# A nanobody against an Azospirillum NAD/NADP transhydrogenase alpha subunit-like protein

Target sequence: MKTFILSDDAMGRPSAVLPAPTTTFTIVLSPGQAKMAPVPTGARVVLFSASAPFWARIGETAAVPTADVLDGNGPEANPVARALEGASLIGLAAASACAVSLSFYR

Starting nanobody binder, numbered sequentially like the target: QVQLQESGGGLVQAGGSLRLSCAASGRTDSINIMGWFRQAPGKEREFVAAVNWGDGRTYYADSVKGRFTISRDNAKNTVFLQMNSLKPEDTAVYYCAGTRDDLLFLPLNDLDYWGKGTQVTVSS

This is the structural model for those sequences.
């Protein structure tokens, strides 16, 4: 698992890019399906990339919302990057077929 | 064919403890992951805890981490959920569930085996 630090350029200065991840999970969701992915030991940051829209929750289950969710526990639509803050699970759900790539950094 | 039977539910005051049991019968050698889900009235069913039979690794929802402990007996036929420091928010029907898959990614909509559920009520 790579550290979430920008790669150095040829002069030893921070670049605009992260190193390529070495710890990645792919989660395939059928339409309306929900799954949980385990967080690898030592992961502190997760990056998301997906083939279609999806919903996520760090540390809890996720579902595709079918009504207003006003209790503060609503899932996020299409997050890009999140600090995990000790969470052990990531909940994922999609209304249509979706493959979600999770890239983990320490 | 696997049948799951929950027991140990009931009424308890806030701050109290309960221990749920789930007895598996039938082709129990086909179970690779067992766990607990709960559903409160008007809410969607949510994950609570799971244990992988193969490596003994446990998983917890953040809402119960540090308060609940999943374990299994020596015969691998029974899982337990020790629930400590109970809150009114823990009030739900608790379901035992299992799957033949040994995947780390639990499909929340369609596990292979489900119990009938046991009511847990936490009063203030």
């Amino acid at each position: 698992m790579k550290t979430f630090i920008l790669s150095d350029d040829a002069m030893g200065r921070p670049s605009a890019v992260l190193p390529a991840p070495t710890t990645t999970f792919t989660i395939v969701l059928s339409p309306g399906q929900a799954k949980m992915a385990p967080v690898p030991t030592g992961a502190r940051v997760v990056l998301f990339s997906a083939s279609a829209p999806f919903w996520a929750r760090i540390g809890e289950t996720a579902a595709v919302p079918t009504a207003d969710v006003l209790d503060g526990n609503g899932p996020e639509a299409n997050p890009v990057a999140r600090a995990l803050e000790g969470a052990s699970l990531i909940g994922l759900a999609a209304a249509s077929a979706c493959a979600v790539s999770l890239s983990f950094y320490r | 064919q696997v049948q799951l039977q929950e027991s140990g539910g009931g009424l308890v005051q806030a701050g109290g403890s309960l221990r749920l049991s789930c007895a598996a019968s039938g082709r129990t050698d086909s179970i690779n992951i067992m766990g607990w889900f709960r559903q409160a009235p008007g809410k969607e069913r949510e994950f609570v805890a799971a244990v992988n039979w193969g490596d003994g690794r446990t998983y917890y929802a953040d809402s119960v981490k540090g308060r609940f402990t999943i374990s299994r007996d020596n015969a691998k036929n029974t899982v337990f959920l020790q629930m400590n420091s109970l809150k009114p928010e823990d009030t739900a029907v608790y379901y035992c569930a299992g799957t033949r898959d040994d995947l780390l990614f639990l499909p929340l909509n369609d596990l292979d085996y489900w119990g009938k559920g046991t009511q847990v009520t936490v009063s203030s």

Every structure and every effect on binding described here is a computational prediction, not a measurement.

## The middle of CDR3 and neighbouring CDR2

Gain, loss or no change from the binder mutations p.Tyr59Phe and p.Phe105Tyr together?

Result: A predicted loss. In the template, the best design so far, Tyr59 of CDR2 rests on target Pro38, while Phe105 of CDR3 lies against target Phe25, Ile27 and Ala37. One ring loses a hydroxyl and the other gains one. The mutant has no reliable placement, and this pair alone cannot show which mutation is responsible.

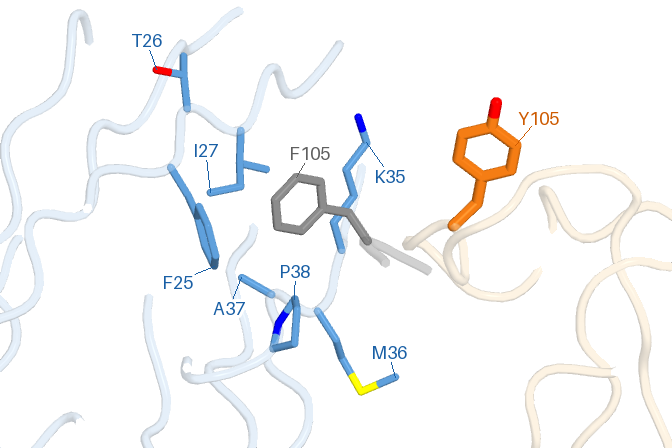
The mutation p.Phe105Tyr, overlaid on the template's pose near target Phe25, Ile27 and Ala37, with the old side chain gray, the new one orange and target residues blue. Dashes in these pictures mark polar contacts in a single prediction; the description keeps to bonds found in a majority of the models.

May I ask whether p.Arg57Leu is bad news for binding?

Result: Yes, it is predicted to be. The binder's Arg57, in CDR2, only grazes target Val39 and Thr41, yet with leucine the docking becomes uncertain. So light a contact hardly explains the loss, though this loop edge may suit a long polar side chain.

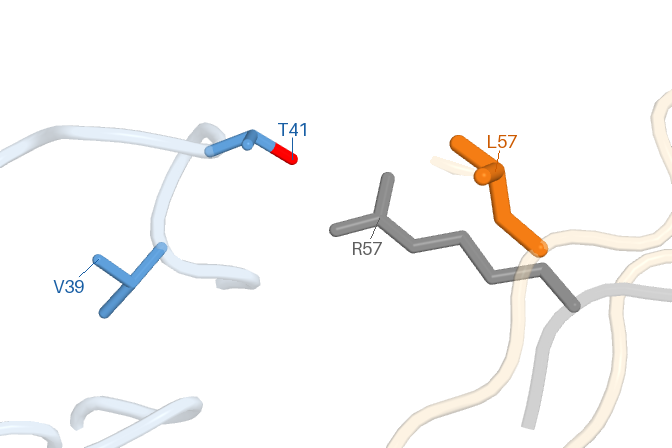
The mutation p.Arg57Leu beside target Val39 and Thr41.

Say whether p.Phe105Met raises binding.

Result: It doesn't; it lowers predicted binding. Methionine keeps the hydrophobic character but replaces a flat ring with a flexible chain, and no dependable pose emerges. In this template, the patch formed by target Phe25, Ile27 and Ala37 seems to need a matching shape as well as a nonpolar partner.

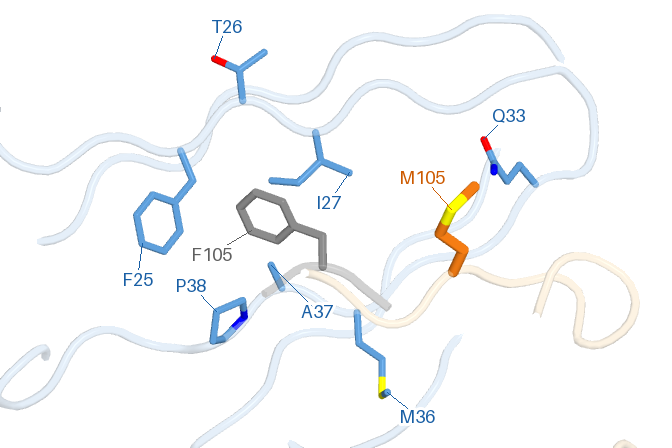
The mutation p.Phe105Met, overlaid on the template's pose near target Phe25, Ile27 and Ala37.

If we swap in p.Leu108Thr, does the binder hold onto the target any differently?

Result: Not really; the modelled hold is about the same, and the template stays. Leu108 of CDR3 makes a backbone hydrogen bond with target Ala34 and packs against Ala34, Lys35, Met36 and Thr61. The smaller threonine keeps only the bond and the Thr61 contact, which suggests that leucine's extra packing adds little.

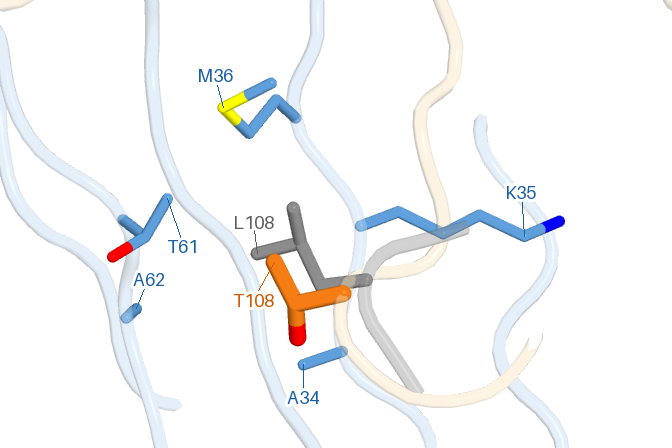
The mutation p.Leu108Thr beside target Ala34, Lys35, Met36 and Thr61.

Gain, loss or no change from p.Tyr59Gln, p.Leu106Val and p.Leu108Met?

Result: A computed loss, with the binder's position left in doubt. The mutations remove the ring on target Pro38 and alter both leucines whose backbones pair with target Met36 and Ala34. Valine branches closer to the backbone and methionine is more flexible, so either might disturb that pairing, but the three effects cannot be separated.

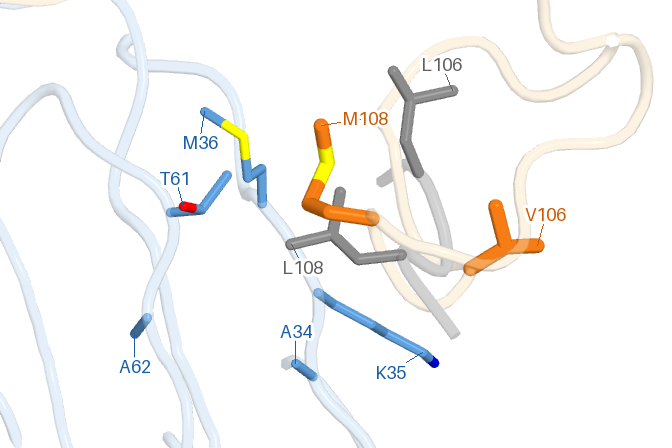
The mutations p.Leu106Val and p.Leu108Met near target Ala34, Lys35 and Met36.

Would you mind telling me whether p.Phe105Tyr alone is bad news for binding?

Result: Yes, the prediction is unfavorable. Even with the binder's Tyr59 intact, the added hydroxyl leaves the complex without a trustworthy pose. A polar group is probably hard to accommodate against target Phe25, Ile27 and Ala37. The starting design remains the template.

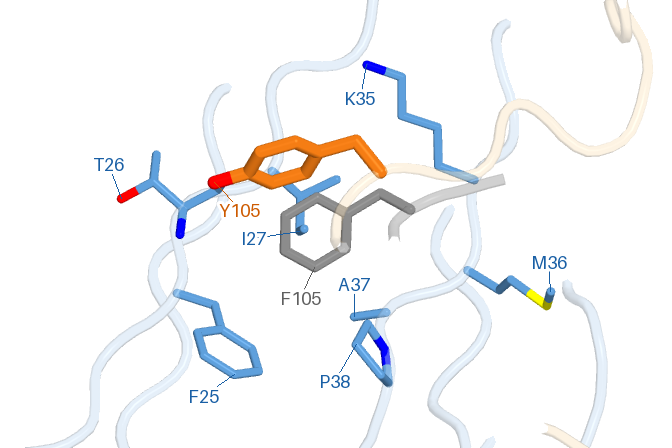
The mutation p.Phe105Tyr beside target Phe25, Ile27 and Ala37.

## The flanks of CDR3 and the surface around target Pro38

Say whether p.Asp102Leu with p.Asn109Asp raises binding.

Result: It does in the prediction, and this mutant becomes the template. CDR3 position 102 has no lasting target contact before or after, and position 109 gives up its hydrogen bond to the backbone of target Ala34. The binder's Leu108 also leaves target Lys35.

The gains lie elsewhere: the backbone of framework Phe47 bonds to target Thr61, Arg57 bonds to the backbone of target Val39, and Tyr59 reaches target Ser88. Moving a negative charge along the loop may reseat the binder, but neither mutation can be credited alone.

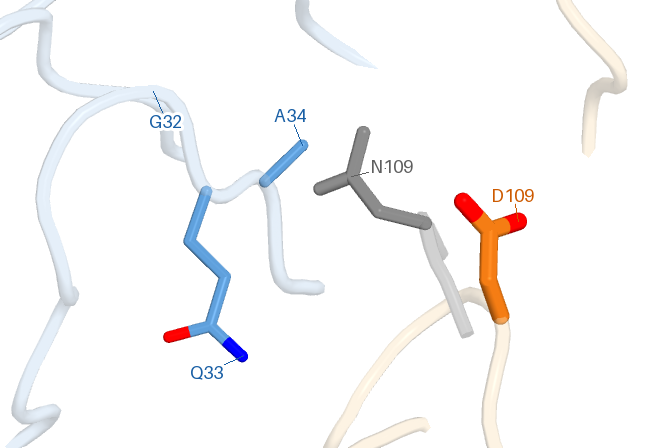
The mutation p.Asn109Asp near target Gly32, Gln33 and Ala34.

Does the binder hold on any differently with p.Tyr59Leu?

Result: Yes, it is expected to lose much of its hold. The binder's Tyr59 now spans target Pro38 and Ser88, whereas the leucine mutant cannot be placed with confidence. Aromatic rings stack well on proline, and leucine probably lacks the flat face and reach to cover both residues.

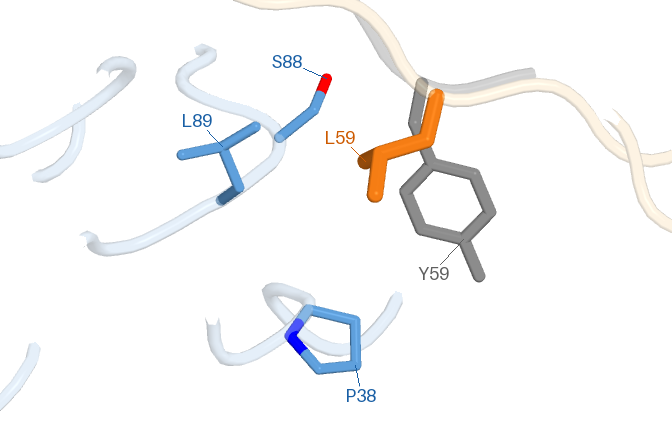
The mutation p.Tyr59Leu beside target Pro38, Ser88 and Leu89.

Gain, loss or no change from p.Leu104Trp, p.Phe105Val and p.Leu106Trp?

Result: A large predicted loss, with no clear docking. In this template, Phe105 packs against target Ala37 and Pro38, while the flanking leucines just brush the stretch from target Lys35 to Pro38. Shrinking the central residue between two bulky tryptophans plausibly distorts the loop, though no single mutation can be blamed.

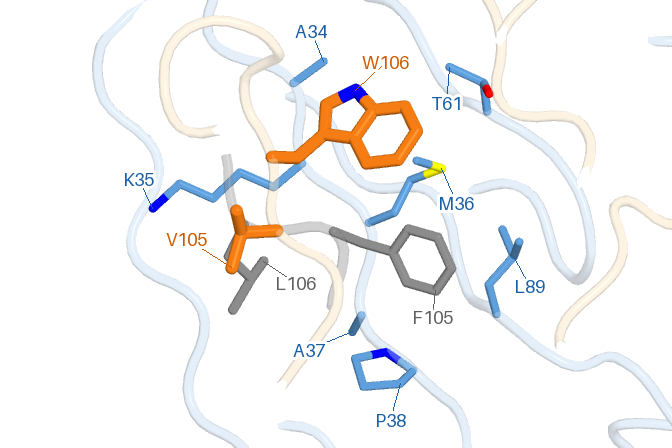
The mutations p.Phe105Val and p.Leu106Trp, overlaid on the template's pose near target Lys35 to Pro38.

Might I ask if p.Thr99Gly is bad news for binding?

Result: No, it is computed to be good news, and the mutation is carried forward. Neither residue at this position, at the base of CDR3, makes a stable target contact. Further along, Leu106 gains packing on target Ala34, while Phe105 leaves target Pro38 and Leu108 leaves target Thr61. Glycine permits backbone angles that threonine resists, so it may let the loop settle differently.

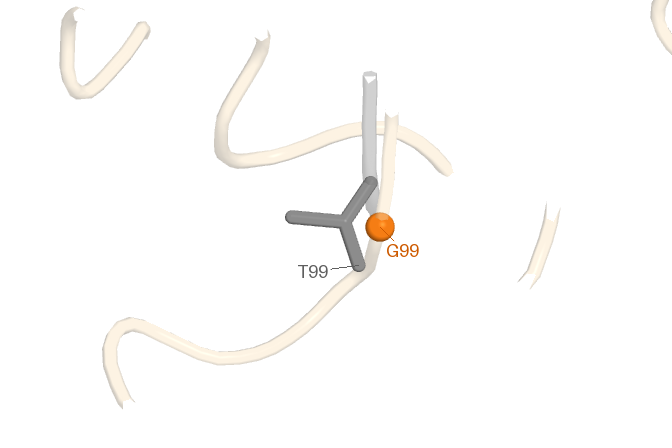
The mutation p.Thr99Gly, with no target residue near enough to draw.

## CDR3 along the target strand from Ala34 to Pro38

Say whether p.Leu103Ile raises binding.

Result: It doesn't; modelled binding falls. The binder's Leu103 now sits on target Ile27 and Ala37, the patch first occupied by Phe105. Isoleucine keeps only the Ile27 contact. The two side chains are equal in size, so the position of the branch probably decides the fit.

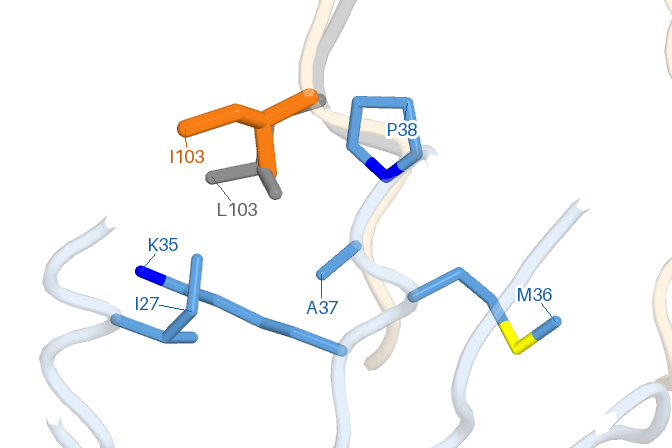
The mutation p.Leu103Ile near target Ile27 and Ala37.

If we swap in p.Arg57Val, p.Leu103Met and p.Phe105Glu, does the hold change?

Result: Yes, the predicted hold is far weaker and the pose unresolved. Valine cannot replace arginine's hydrogen bond to the backbone of target Val39, and methionine reshapes the contact with target Ile27 and Ala37. Glutamate could in principle pair with target Lys35, where Phe105 now rests, but any such benefit fails to rescue the combination.

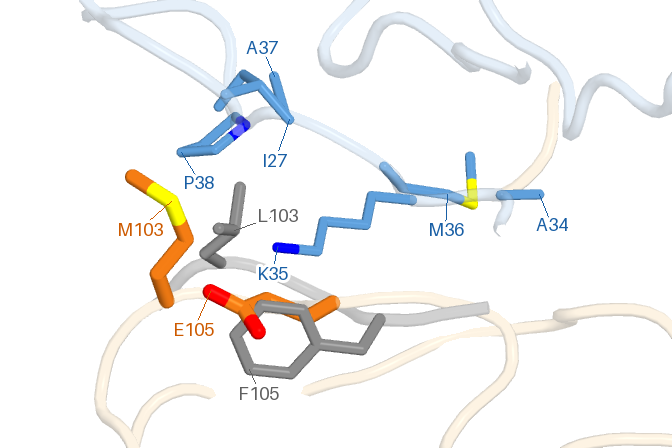
The mutations p.Leu103Met and p.Phe105Glu near target Ile27, Lys35 and Ala37.

Gain, loss or no change from p.Leu102Tyr?

Result: A large computed loss. Neither side chain touches the target consistently. Elsewhere, the binder's Pro107 gains target Lys35 and Leu108 regains target Thr61, while Leu106 loses target Ala34. The larger ring may displace the loop, but these shifts do not account for so steep a fall.

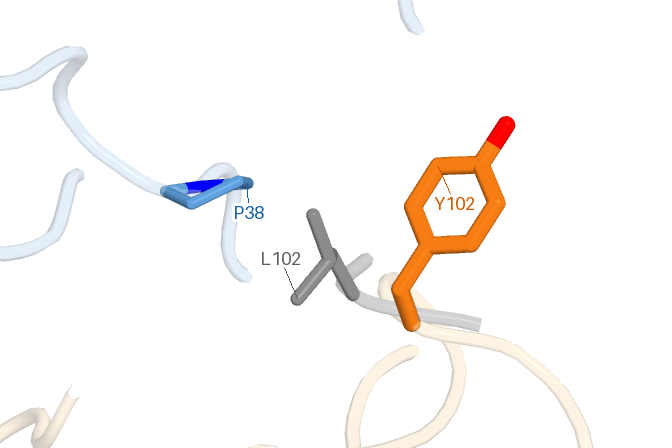
The mutation p.Leu102Tyr near target Pro38.

If you don't mind my asking, are p.Arg57Thr, p.Leu102Val and p.Leu106Gln bad news for binding?

Result: Yes, very bad news by prediction, and no convincing pose remains. Threonine is probably too short for arginine's bond to target Val39, and valine trims a residue with no regular contact. Leu106 pairs its backbone with target Ala34 and Lys35 and packs on Ala34, Met36 and Thr61, a setting that may suit polar glutamine poorly. Each mutation's share is unknown.

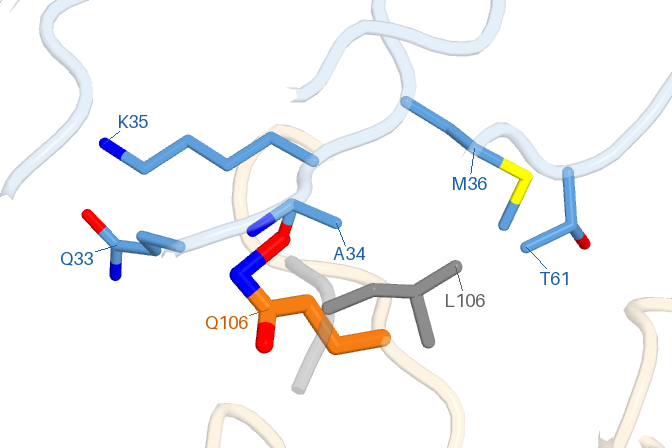
The mutation p.Leu106Gln beside target Ala34, Lys35, Met36 and Thr61.

Say whether p.Leu102Gln raises binding.

Result: It doesn't; it is expected to lower it. Position 102 again holds no persistent contact. The binder's Tyr59 loses target Ser88 and Leu106 loses target Ala34, although Phe105 picks up target Pro38 and Leu108 picks up target Met36. Together with the tyrosine mutant, this suggests that a moderate, nonpolar side chain best supports the loop here.

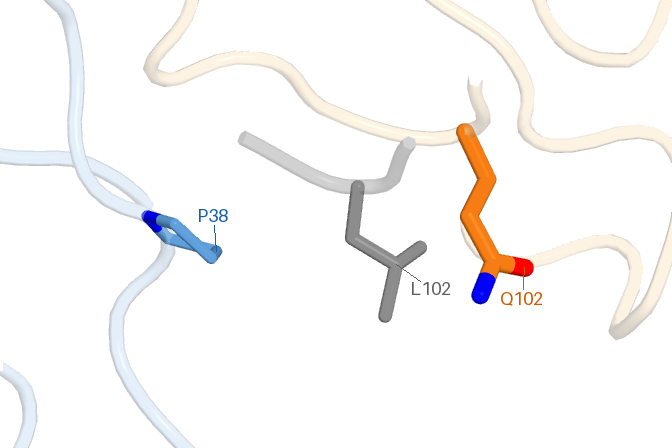
The mutation p.Leu102Gln near target Pro38.

With p.Asn52Asp, p.Phe105Leu and p.Leu108Asn swapped in, does the binder hold on any differently?

Result: Yes, it is modelled to hold on better, and all three enter the template. Leu105 packs on target Lys35 just as phenylalanine does, so the ring appears dispensable now that it is off the Ile27 patch. Position 52 in CDR2 and position 108 have no firm contact before or after. The contacts neither explain the gain nor single out a mutation.

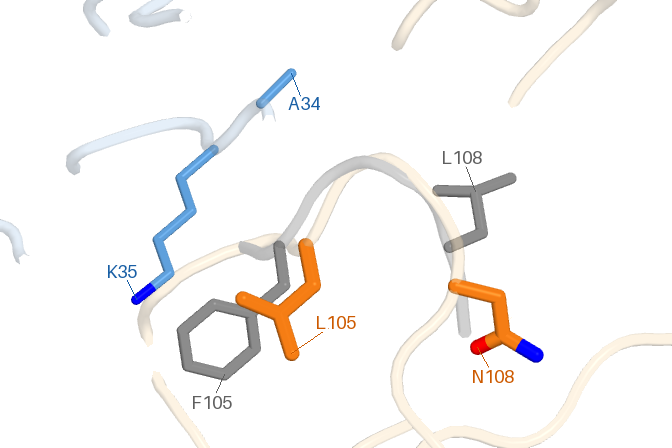
The mutations p.Phe105Leu and p.Leu108Asn near target Ala34 and Lys35.

Gain, loss or no change from p.Leu104Ser?

Result: A predicted gain, and the mutation is kept. Leu104 packs on target Met36, whereas serine makes no sustained contact. The binder's Leu102 takes over on Met36, Leu103 trades target Ala37 for Lys35, and the backbone of framework Tyr60 bonds to target Ser88. A small polar residue may free the neighbouring leucines to sit better.

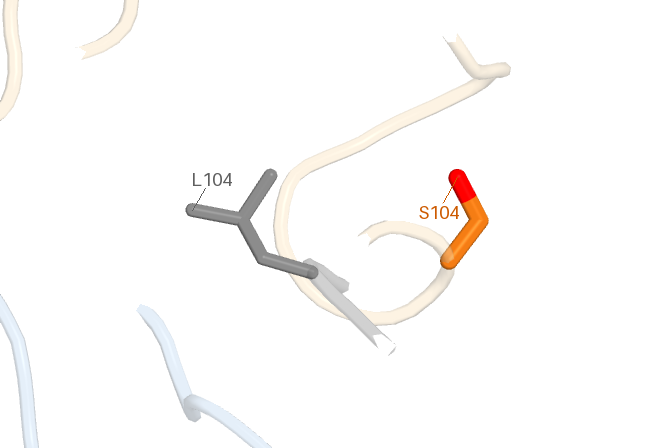
The mutation p.Leu104Ser, with the previous binder overlaid on the new pose and no target residue near enough to draw.

## The whole interface

The best design carries p.Asn52Asp, p.Thr99Gly, p.Asp102Leu, p.Leu104Ser, p.Phe105Leu, p.Leu108Asn and p.Asn109Asp. It is predicted to bind far better than the start, with a confidently modelled interface.

Its sequence: QVQLQESGGGLVQAGGSLRLSCAASGRTDSINIMGWFRQAPGKEREFVAAVDWGDGRTYYADSVKGRFTISRDNAKNTVFLQMNSLKPEDTAVYYCAGGRDLLSLLPNDDLDYWGKGTQVTVSS

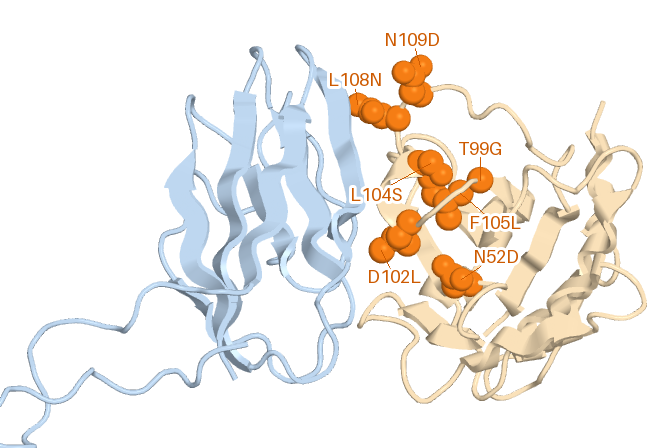
The whole final complex, with the target pale blue, the binder pale orange and side chains that differ from the start as orange spheres.

The predictions favor nonpolar cover for the target strand around Met36. In the best design, binder Phe37, Phe47, Leu102 and Pro107 all meet Met36, Leu103 lies on target Ile27 and Lys35, and Leu106 also rests on Lys35. At the strand's start, binder Asn108 now hydrogen-bonds to the backbone of target Gly32 and Ala34.

They also favor tyrosine at binder position 59, over target Pro38 and Ser88, and arginine at 57, reaching the backbone of target Val39. Framework residues Tyr60, Asp62, Ser63 and Lys65 add hydrogen bonds to target Ser88, Gly59, Glu60 and Gly86, though none is tested by mutation.

Within CDR3, the predictions prefer glycine at 99 and serine at 104, which seem to act through the loop's shape. They argue against leucine at 57 or 59, tyrosine or glutamine at 102, isoleucine at 103, and tyrosine or methionine at 105 while that position faces target Ile27. Because the loop shifts between templates, each preference is best judged against the current pose.